# Editing a nanobody against a BFN domain protein

The starting design was a 118-residue nanobody aimed at a BFN domain-containing protein from Oxalobacteraceae. Every structure and binding outcome here was computed, and none was measured.

Target sequence: MSYSIQSIVALRGVFPCELPDALEVVELKGGVEMIPLGTIAREFHGIPFLPLTDEGDVELPSALTQLCTQIAMRGDFAYIEAEVFGGAGTQAYVLFSGGKAGSPIVANDAINYALQLLGVRTGKDSDEFESVGLGRHRETDSWLTHSPSIQIIEP

Starting nanobody: EVQLVESGGGLVQPGGSLRLSCAASGYTFSLYTMGWYRQAPGKGREFVAAIDTDGDTYYADSVKGRFTISRDNSKNTVYLQMNSLRAEDTAVYYCAAWRSDSINPSYWGQGTQVTVSS

Here is the predicted structure of the unmutated complex.
Amino acid sequence: MSYSIQSIVALRGVFPCELPDALEVVELKGGVEMIPLGTIAREFHGIPFLPLTDEGDVELPSALTQLCTQIAMRGDFAYIEAEVFGGAGTQAYVLFSGGKAGSPIVANDAINYALQLLGVRTGKDSDEFESVGLGRHRETDSWLTHSPSIQIIEP
Amino acid sequence: EVQLVESGGGLVQPGGSLRLSCAASGYTFSLYTMGWYRQAPGKGREFVAAIDTDGDTYYADSVKGRFTISRDNSKNTVYLQMNSLRAEDTAVYYCAAWRSDSINPSYWGQGTQVTVSS
């Protein structure tokens, strides 16, 4: 029982139609969308693997901040990551509001918190992570099982 | 609804053994990954062990080779066999449950004290 994610998340309508190369939008439940930062996206944009979940107070790498701020987002969004094995490991988020990154938050419930801040509401029997279906795949690249952007990236 | 009740804690000498049990009530036991956390005085709660719905087990590095988690779905019970106990294992041990499609525990027990002292 393991889980690994590195992604941008927002409510539907926030991501622009045109995105930087090697990025694509994936639909979640509850009117939420994600841009998974899988292996291809990270190589293309120079993004480190899971930078926040190694040590607590790590600042967001400049390549990731630059990517997130150059996208013409139409509202608030969050960068999220997690690496969890059984009950061990941790989660992190960075909220972007008004085009500016907030301080990174590293906590065991960070993804639920990020989703709450973006306006996700839950019923009685699920948390925010469950309600948007982030458990449908357990590794970032699995959200991108076929890679239509590979043709764009290849020489 | 899930209720979790731990038992089996107590005082034990270094090198000794204890077996913790957690009895769960509710219709959904087979849908939950079950596990144990512990909290020593003045410290945060830390993961100890988990066993998922397929029977795969996970251990914190500090307990590997000494602790064994198991489950009996017919009794809605999860066990933690603790061998070669050390003073640093002294803590309140909590039973936890979470759904297989989640990464955070949904339910917690009340805890049982384990004290390892001469």

Residues are numbered sequentially along each chain, not by an antibody scheme.

The nanobody's Thr33 (CDR1), Tyr58 (CDR2) and Trp98 (CDR3) gathered around the target's Met1, with Tyr58 hydrogen-bonding to its backbone. Framework Phe47 lay against the target loop at Gly87 and Ala88. Further along CDR3, the Ser100 backbone bonded to target Arg138, Ser102 bonded to target Glu130, and Ile103 rested against the target's Tyr3, Gln91 and Phe129.

## Round 1: positions 58 and 102

Where p.Tyr58Met and p.Ser102Thr were made, predicted affinity fell sharply. Methionine gave up the ring and hydroxyl that had met target Met1, while threonine added a branch beside target Glu130. The variant could not be placed reliably, leaving its contacts unknown.

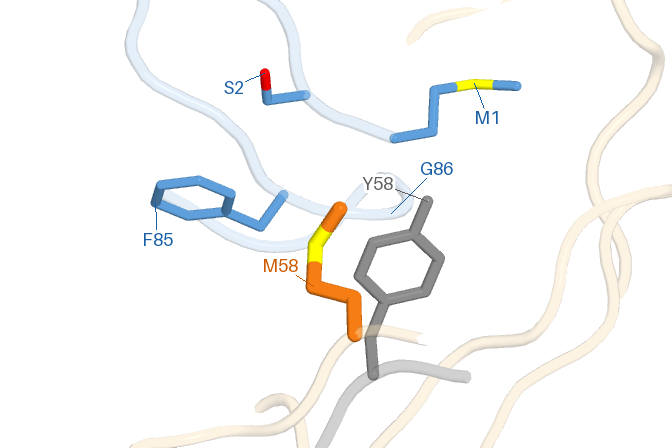
The p.Tyr58Met edit beside target Met1, Phe85 and Gly86, with the old side chain gray, the new one orange and target residues blue. Dashes in these pictures mark polar contacts in a single prediction; the discussion ignores those that don't recur across predictions.

## Round 2: positions 58 and 104

The sequence containing p.Tyr58Thr and p.Asn104Tyr was predicted to bind more loosely. Threonine was probably too short to reach target Met1, and tyrosine added bulk where CDR3's Asn104 had only grazed target Gln91 and Asn108. No dependable complex emerged to test either idea.

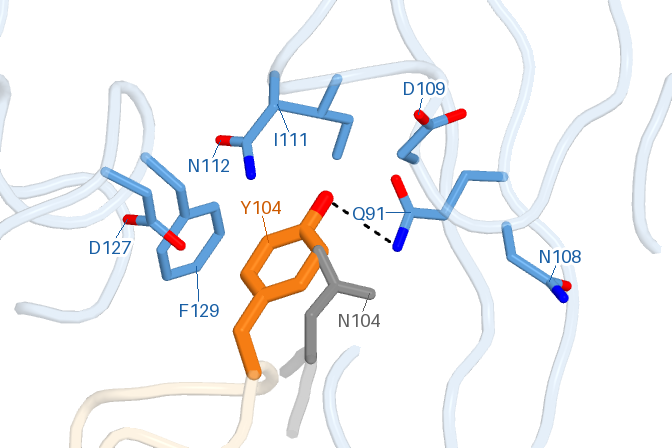
The p.Asn104Tyr edit near target Gln91, Asn108 and Asp109.

## Round 3: positions 58, 100 and 102

With p.Tyr58Phe, p.Ser100Ile and p.Ser102Gln, modelled binding went down steeply. Phenylalanine kept the ring but could not hydrogen-bond to target Met1, and both serines gave way to larger residues. The placement was uncertain, so no single edit could be blamed.

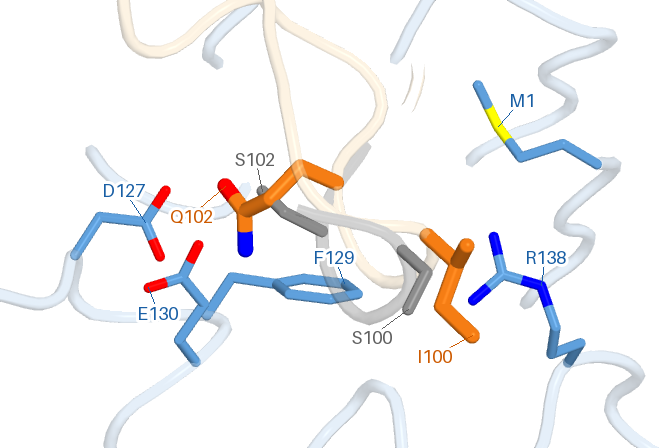
The p.Ser102Gln and p.Ser100Ile edits near target Glu130 and Arg138, with the variant overlaid on the earlier design's pose.

## Round 4: positions 33, 101 and 103

After p.Thr33Phe, p.Asp101Arg and p.Ile103Val, expected affinity dropped a long way. Phenylalanine may have crowded target Met1, arginine reversed a charge near target Arg138, and valine offered target Tyr3 and Phe129 less hydrophobic surface. Without a trustworthy structure, these remained guesses.

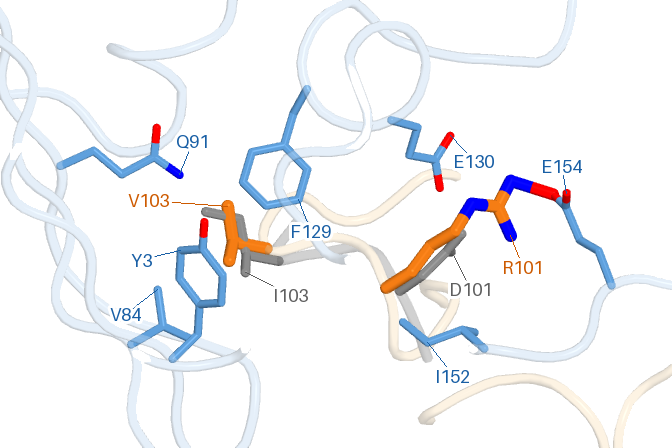
The p.Ile103Val and p.Asp101Arg edits with target Tyr3, Phe129 and Glu130.

## Round 5: positions 100 and 104

The sequence containing p.Ser100Glu and p.Asn104Phe bound far more loosely in the prediction. Ser100 had met target Arg138 through its backbone, so a glutamate there was no guarantee of a salt bridge. Phenylalanine brought a nonpolar ring to largely polar surroundings. The model found no convincing arrangement.

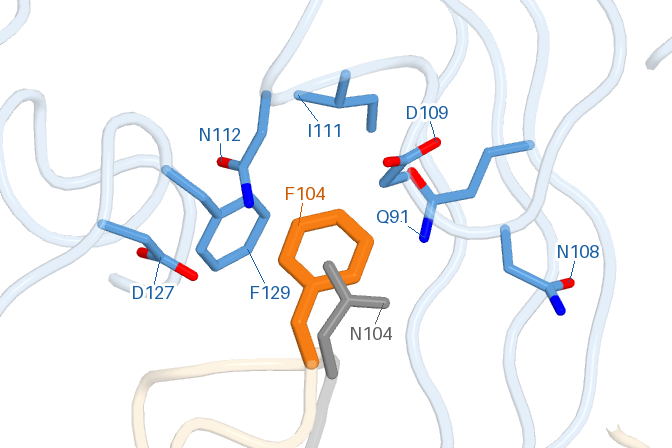
The p.Asn104Phe edit near target Gln91, Asn108 and Asn112.

## Round 6: positions 98 and 102

Computed binding went down heavily with p.Trp98Leu and p.Ser102Phe. Leucine shrank the surface that had covered target Met1 and Gly87, while phenylalanine may have been too large beside target Glu130. Again, the docking was too doubtful to inspect.

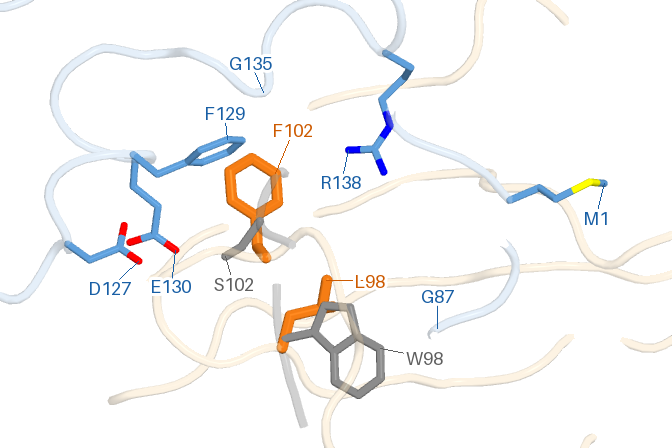
The p.Ser102Phe and p.Trp98Leu edits with target Met1, Gly87 and Glu130.

## Round 7: positions 102 and 104

Where p.Ser102Gly and p.Asn104Ala were made, predicted affinity slipped. Both removed polar groups, including the hydroxyl bonded to target Glu130, and glycine may have made CDR3 more flexible. The complex remained unresolved.

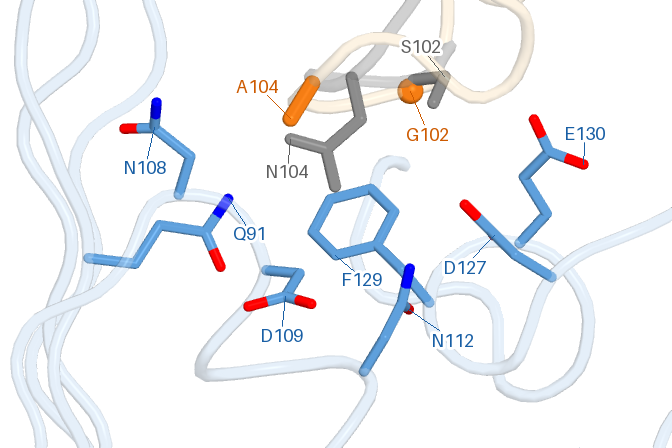
The p.Ser102Gly and p.Asn104Ala edits near target Glu130, Gln91 and Asn108.

## Round 8: positions 33 and 102

The sequence containing p.Thr33Asn and p.Ser102Ala was predicted to bind more tightly, and became the best design so far. Asn33 still touched target Met1, and Ala102 sat against target Glu130 without the old hydrogen bond. Ile103 picked up target Val84, while Ser100 lost its bond to target Arg138.

A compact fit at 102 may have mattered more than a hydroxyl, though the two edits were not tested separately.

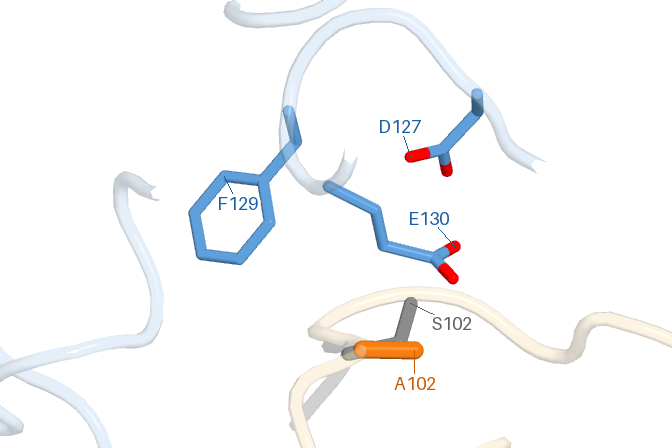
The p.Ser102Ala edit beside target Asp127, Phe129 and Glu130.

## Round 9: positions 31, 33 and 34

With p.Leu31Ser, p.Asn33Arg and p.Met34Glu in CDR1, modelled binding went up, and all three were carried forward. Positions 31 and 34 made no lasting contact before or after. Arg33 stayed against target Met1, despite lying near the like charge of target Arg138.

Elsewhere, Arg99 in CDR3 settled against target Asp125, Ser126 and Glu130, while Trp98 left target Met1 and Ile103 left target Val84. The gain may therefore have come indirectly, through a reseated CDR3.

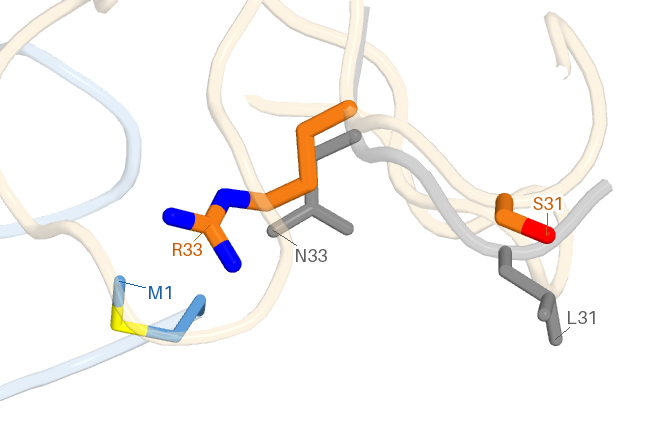
The p.Asn33Arg and p.Leu31Ser edits with target Met1.

## Round 10: positions 99 and 104

Where p.Arg99Lys and p.Asn104Gln were made, expected affinity plunged. In the best design so far, Arg99 formed a salt bridge with target Glu130 and bonded to the backbone of target Asp125. Asn104 now bonded to target Gln91 and the backbone of target Asn108. These conservative edits kept charge and polarity but changed shape and reach, which may have upset those bonds. No reliable structure resulted.

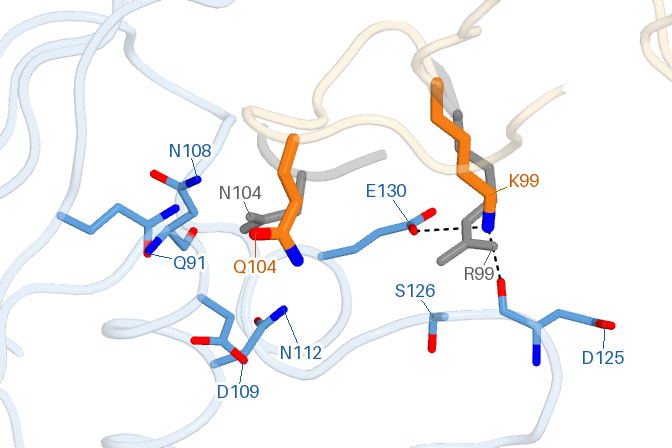
The p.Arg99Lys and p.Asn104Gln edits with target Asp125, Glu130, Gln91 and Asn108.

## Round 11: positions 31, 101 and 102

The sequence containing p.Ser31Ile, p.Asp101Tyr and p.Ala102Ser was computed to bind much more loosely. Ile31 stayed clear of the target. Tyr101 leaned on target Glu130, which Asp101 had only brushed, and both Ser102 and the nanobody's Ser106 hydrogen-bonded to that glutamate.

However, Arg99 lost its snug fit with target Asp125 and Ser126, and Phe47 lost touch with target Gly86. Those losses may have outweighed the new bonds.

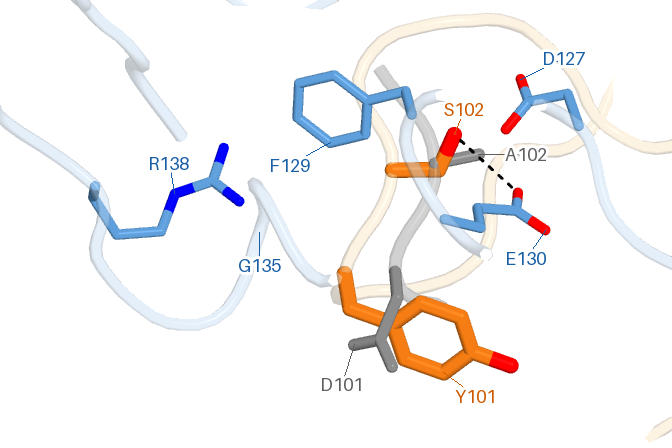
The p.Ala102Ser and p.Asp101Tyr edits near target Phe129, Glu130 and Arg138.

## Round 12: positions 99 and 100

Predicted binding went down with p.Arg99Lys and p.Ser100Ala. Lys99 kept the salt bridge to target Glu130 and the bond to target Asp125, but no longer nestled against Asp125 and Ser126. Ala100 regained the backbone bond to target Arg138, and Asp101 reached target Gly135. The decline suggested that arginine's broad, flat tip supplied something beyond charge.

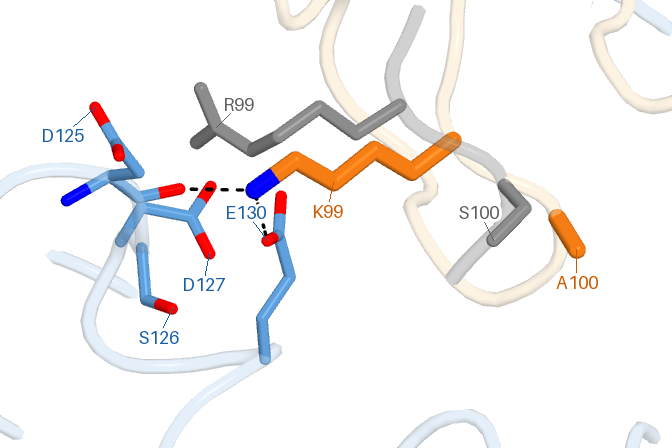
The p.Arg99Lys and p.Ser100Ala edits near target Asp125, Ser126 and Glu130.

## Round 13: positions 99, 101 and 107

Where p.Arg99Ile, p.Asp101Pro and p.Tyr107Trp were made, modelled affinity fell steeply. Isoleucine could not form a salt bridge with target Glu130, and proline constrained the CDR3 backbone. Tyr107, at the end of CDR3, had made no consistent target contact. The variant's position was too uncertain to separate these effects.

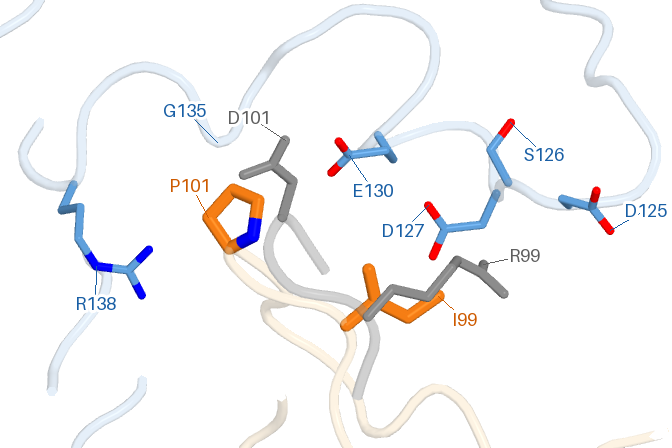
The p.Arg99Ile and p.Asp101Pro edits near target Asp125, Glu130 and Gly135.

## Round 14: positions 100 and 107

The sequence containing p.Ser100Arg and p.Tyr107Phe was predicted to bind about as tightly as the best design so far, and was not kept. Ser100 had only skimmed target Arg138, and neither new side chain engaged the target, which plausibly explained the tolerance.

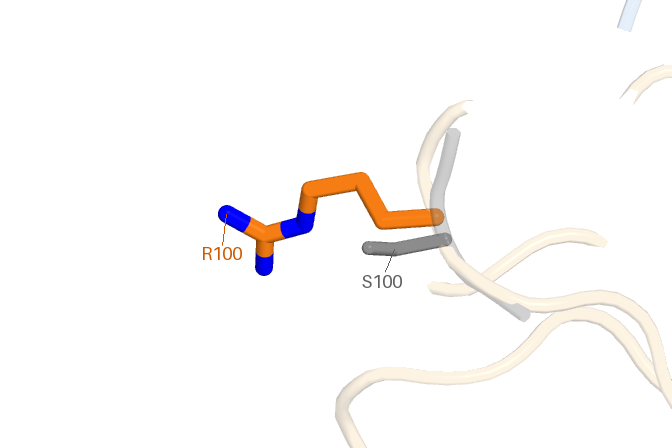
The p.Ser100Arg edit, with no target residue near enough to be drawn.

## Round 15: positions 52 and 100

With p.Asp52Met and p.Ser100Pro, computed binding went up, and both edits were kept. In CDR2, Asp52 had touched target Met1 and bonded to its backbone, whereas Met52 kept only the touch. Pro100, like the serine, hardly met target Arg138. A nonpolar neighbor may have suited Met1's side chain, or proline may have steadied CDR3, but the contacts did not settle which.

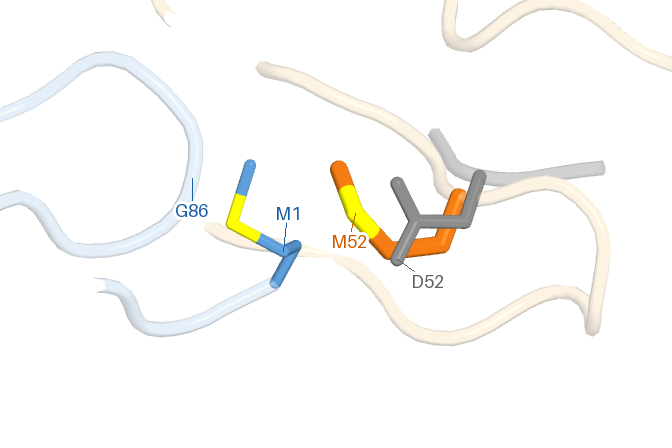
The p.Asp52Met edit beside target Met1 and Gly86.

## Round 16: positions 33 and 99

Where p.Arg33Ile and p.Arg99Pro were made, predicted affinity dropped sharply. Isoleucine put a shorter, branched side chain by target Met1, and proline removed the group that had bonded to target Asp125 and Glu130. The model offered no credible complex.

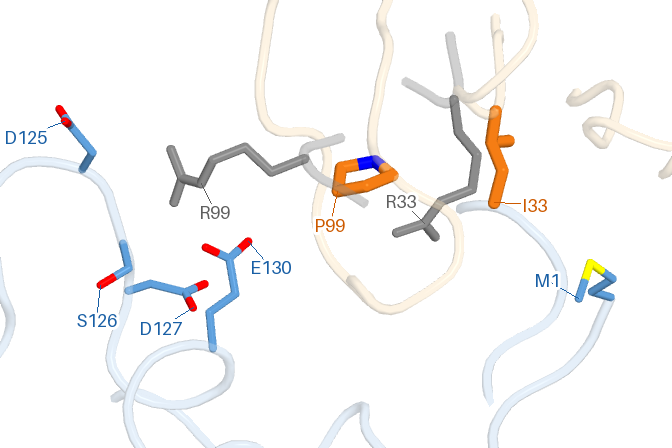
The p.Arg99Pro and p.Arg33Ile edits with target Met1, Asp125 and Glu130.

## What this target wants

The best design overall came from round 15, with a confidently modelled interface and far better predicted binding than the start. It carried p.Leu31Ser, p.Thr33Arg, p.Met34Glu, p.Asp52Met, p.Ser100Pro and p.Ser102Ala.

Final nanobody: EVQLVESGGGLVQPGGSLRLSCAASGYTFSSYREGWYRQAPGKGREFVAAIMTDGDTYYADSVKGRFTISRDNSKNTVYLQMNSLRAEDTAVYYCAAWRPDAINPSYWGQGTQVTVSS

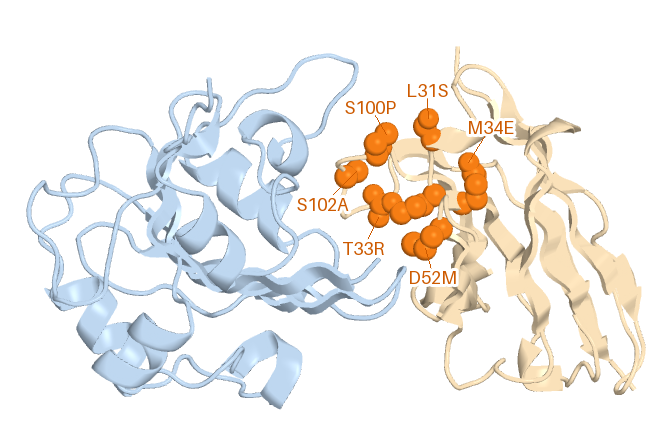
The final complex, with the target pale blue, the nanobody pale orange and side chains that differ from the start as orange spheres.

The predictions favor surrounding target Met1 with long side chains, here Arg33 and Met52, alongside a Tyr58 that bonds to its backbone. In the framework, Phe47 supplied a ring against target Gly87 and Ala88, and Tyr37 bonded to the Gly87 backbone.

In CDR3, they favor arginine at 99 for target Asp125, Ser126 and Glu130, and a small alanine at 102 against Glu130. Position 103 appears to suit hydrophobic isoleucine against target Tyr3 and Phe129, and 104 a short, polar asparagine for target Gln91 and Asn108. Positions 100 and 107 looked more forgiving.

Because edits always came in groups, the cautions are inferences. The predictions argue against replacing Tyr58, Arg99 or Asn104, even with close relatives, against bulk at 102, and against adding hydrogen bonds at the expense of a close fit.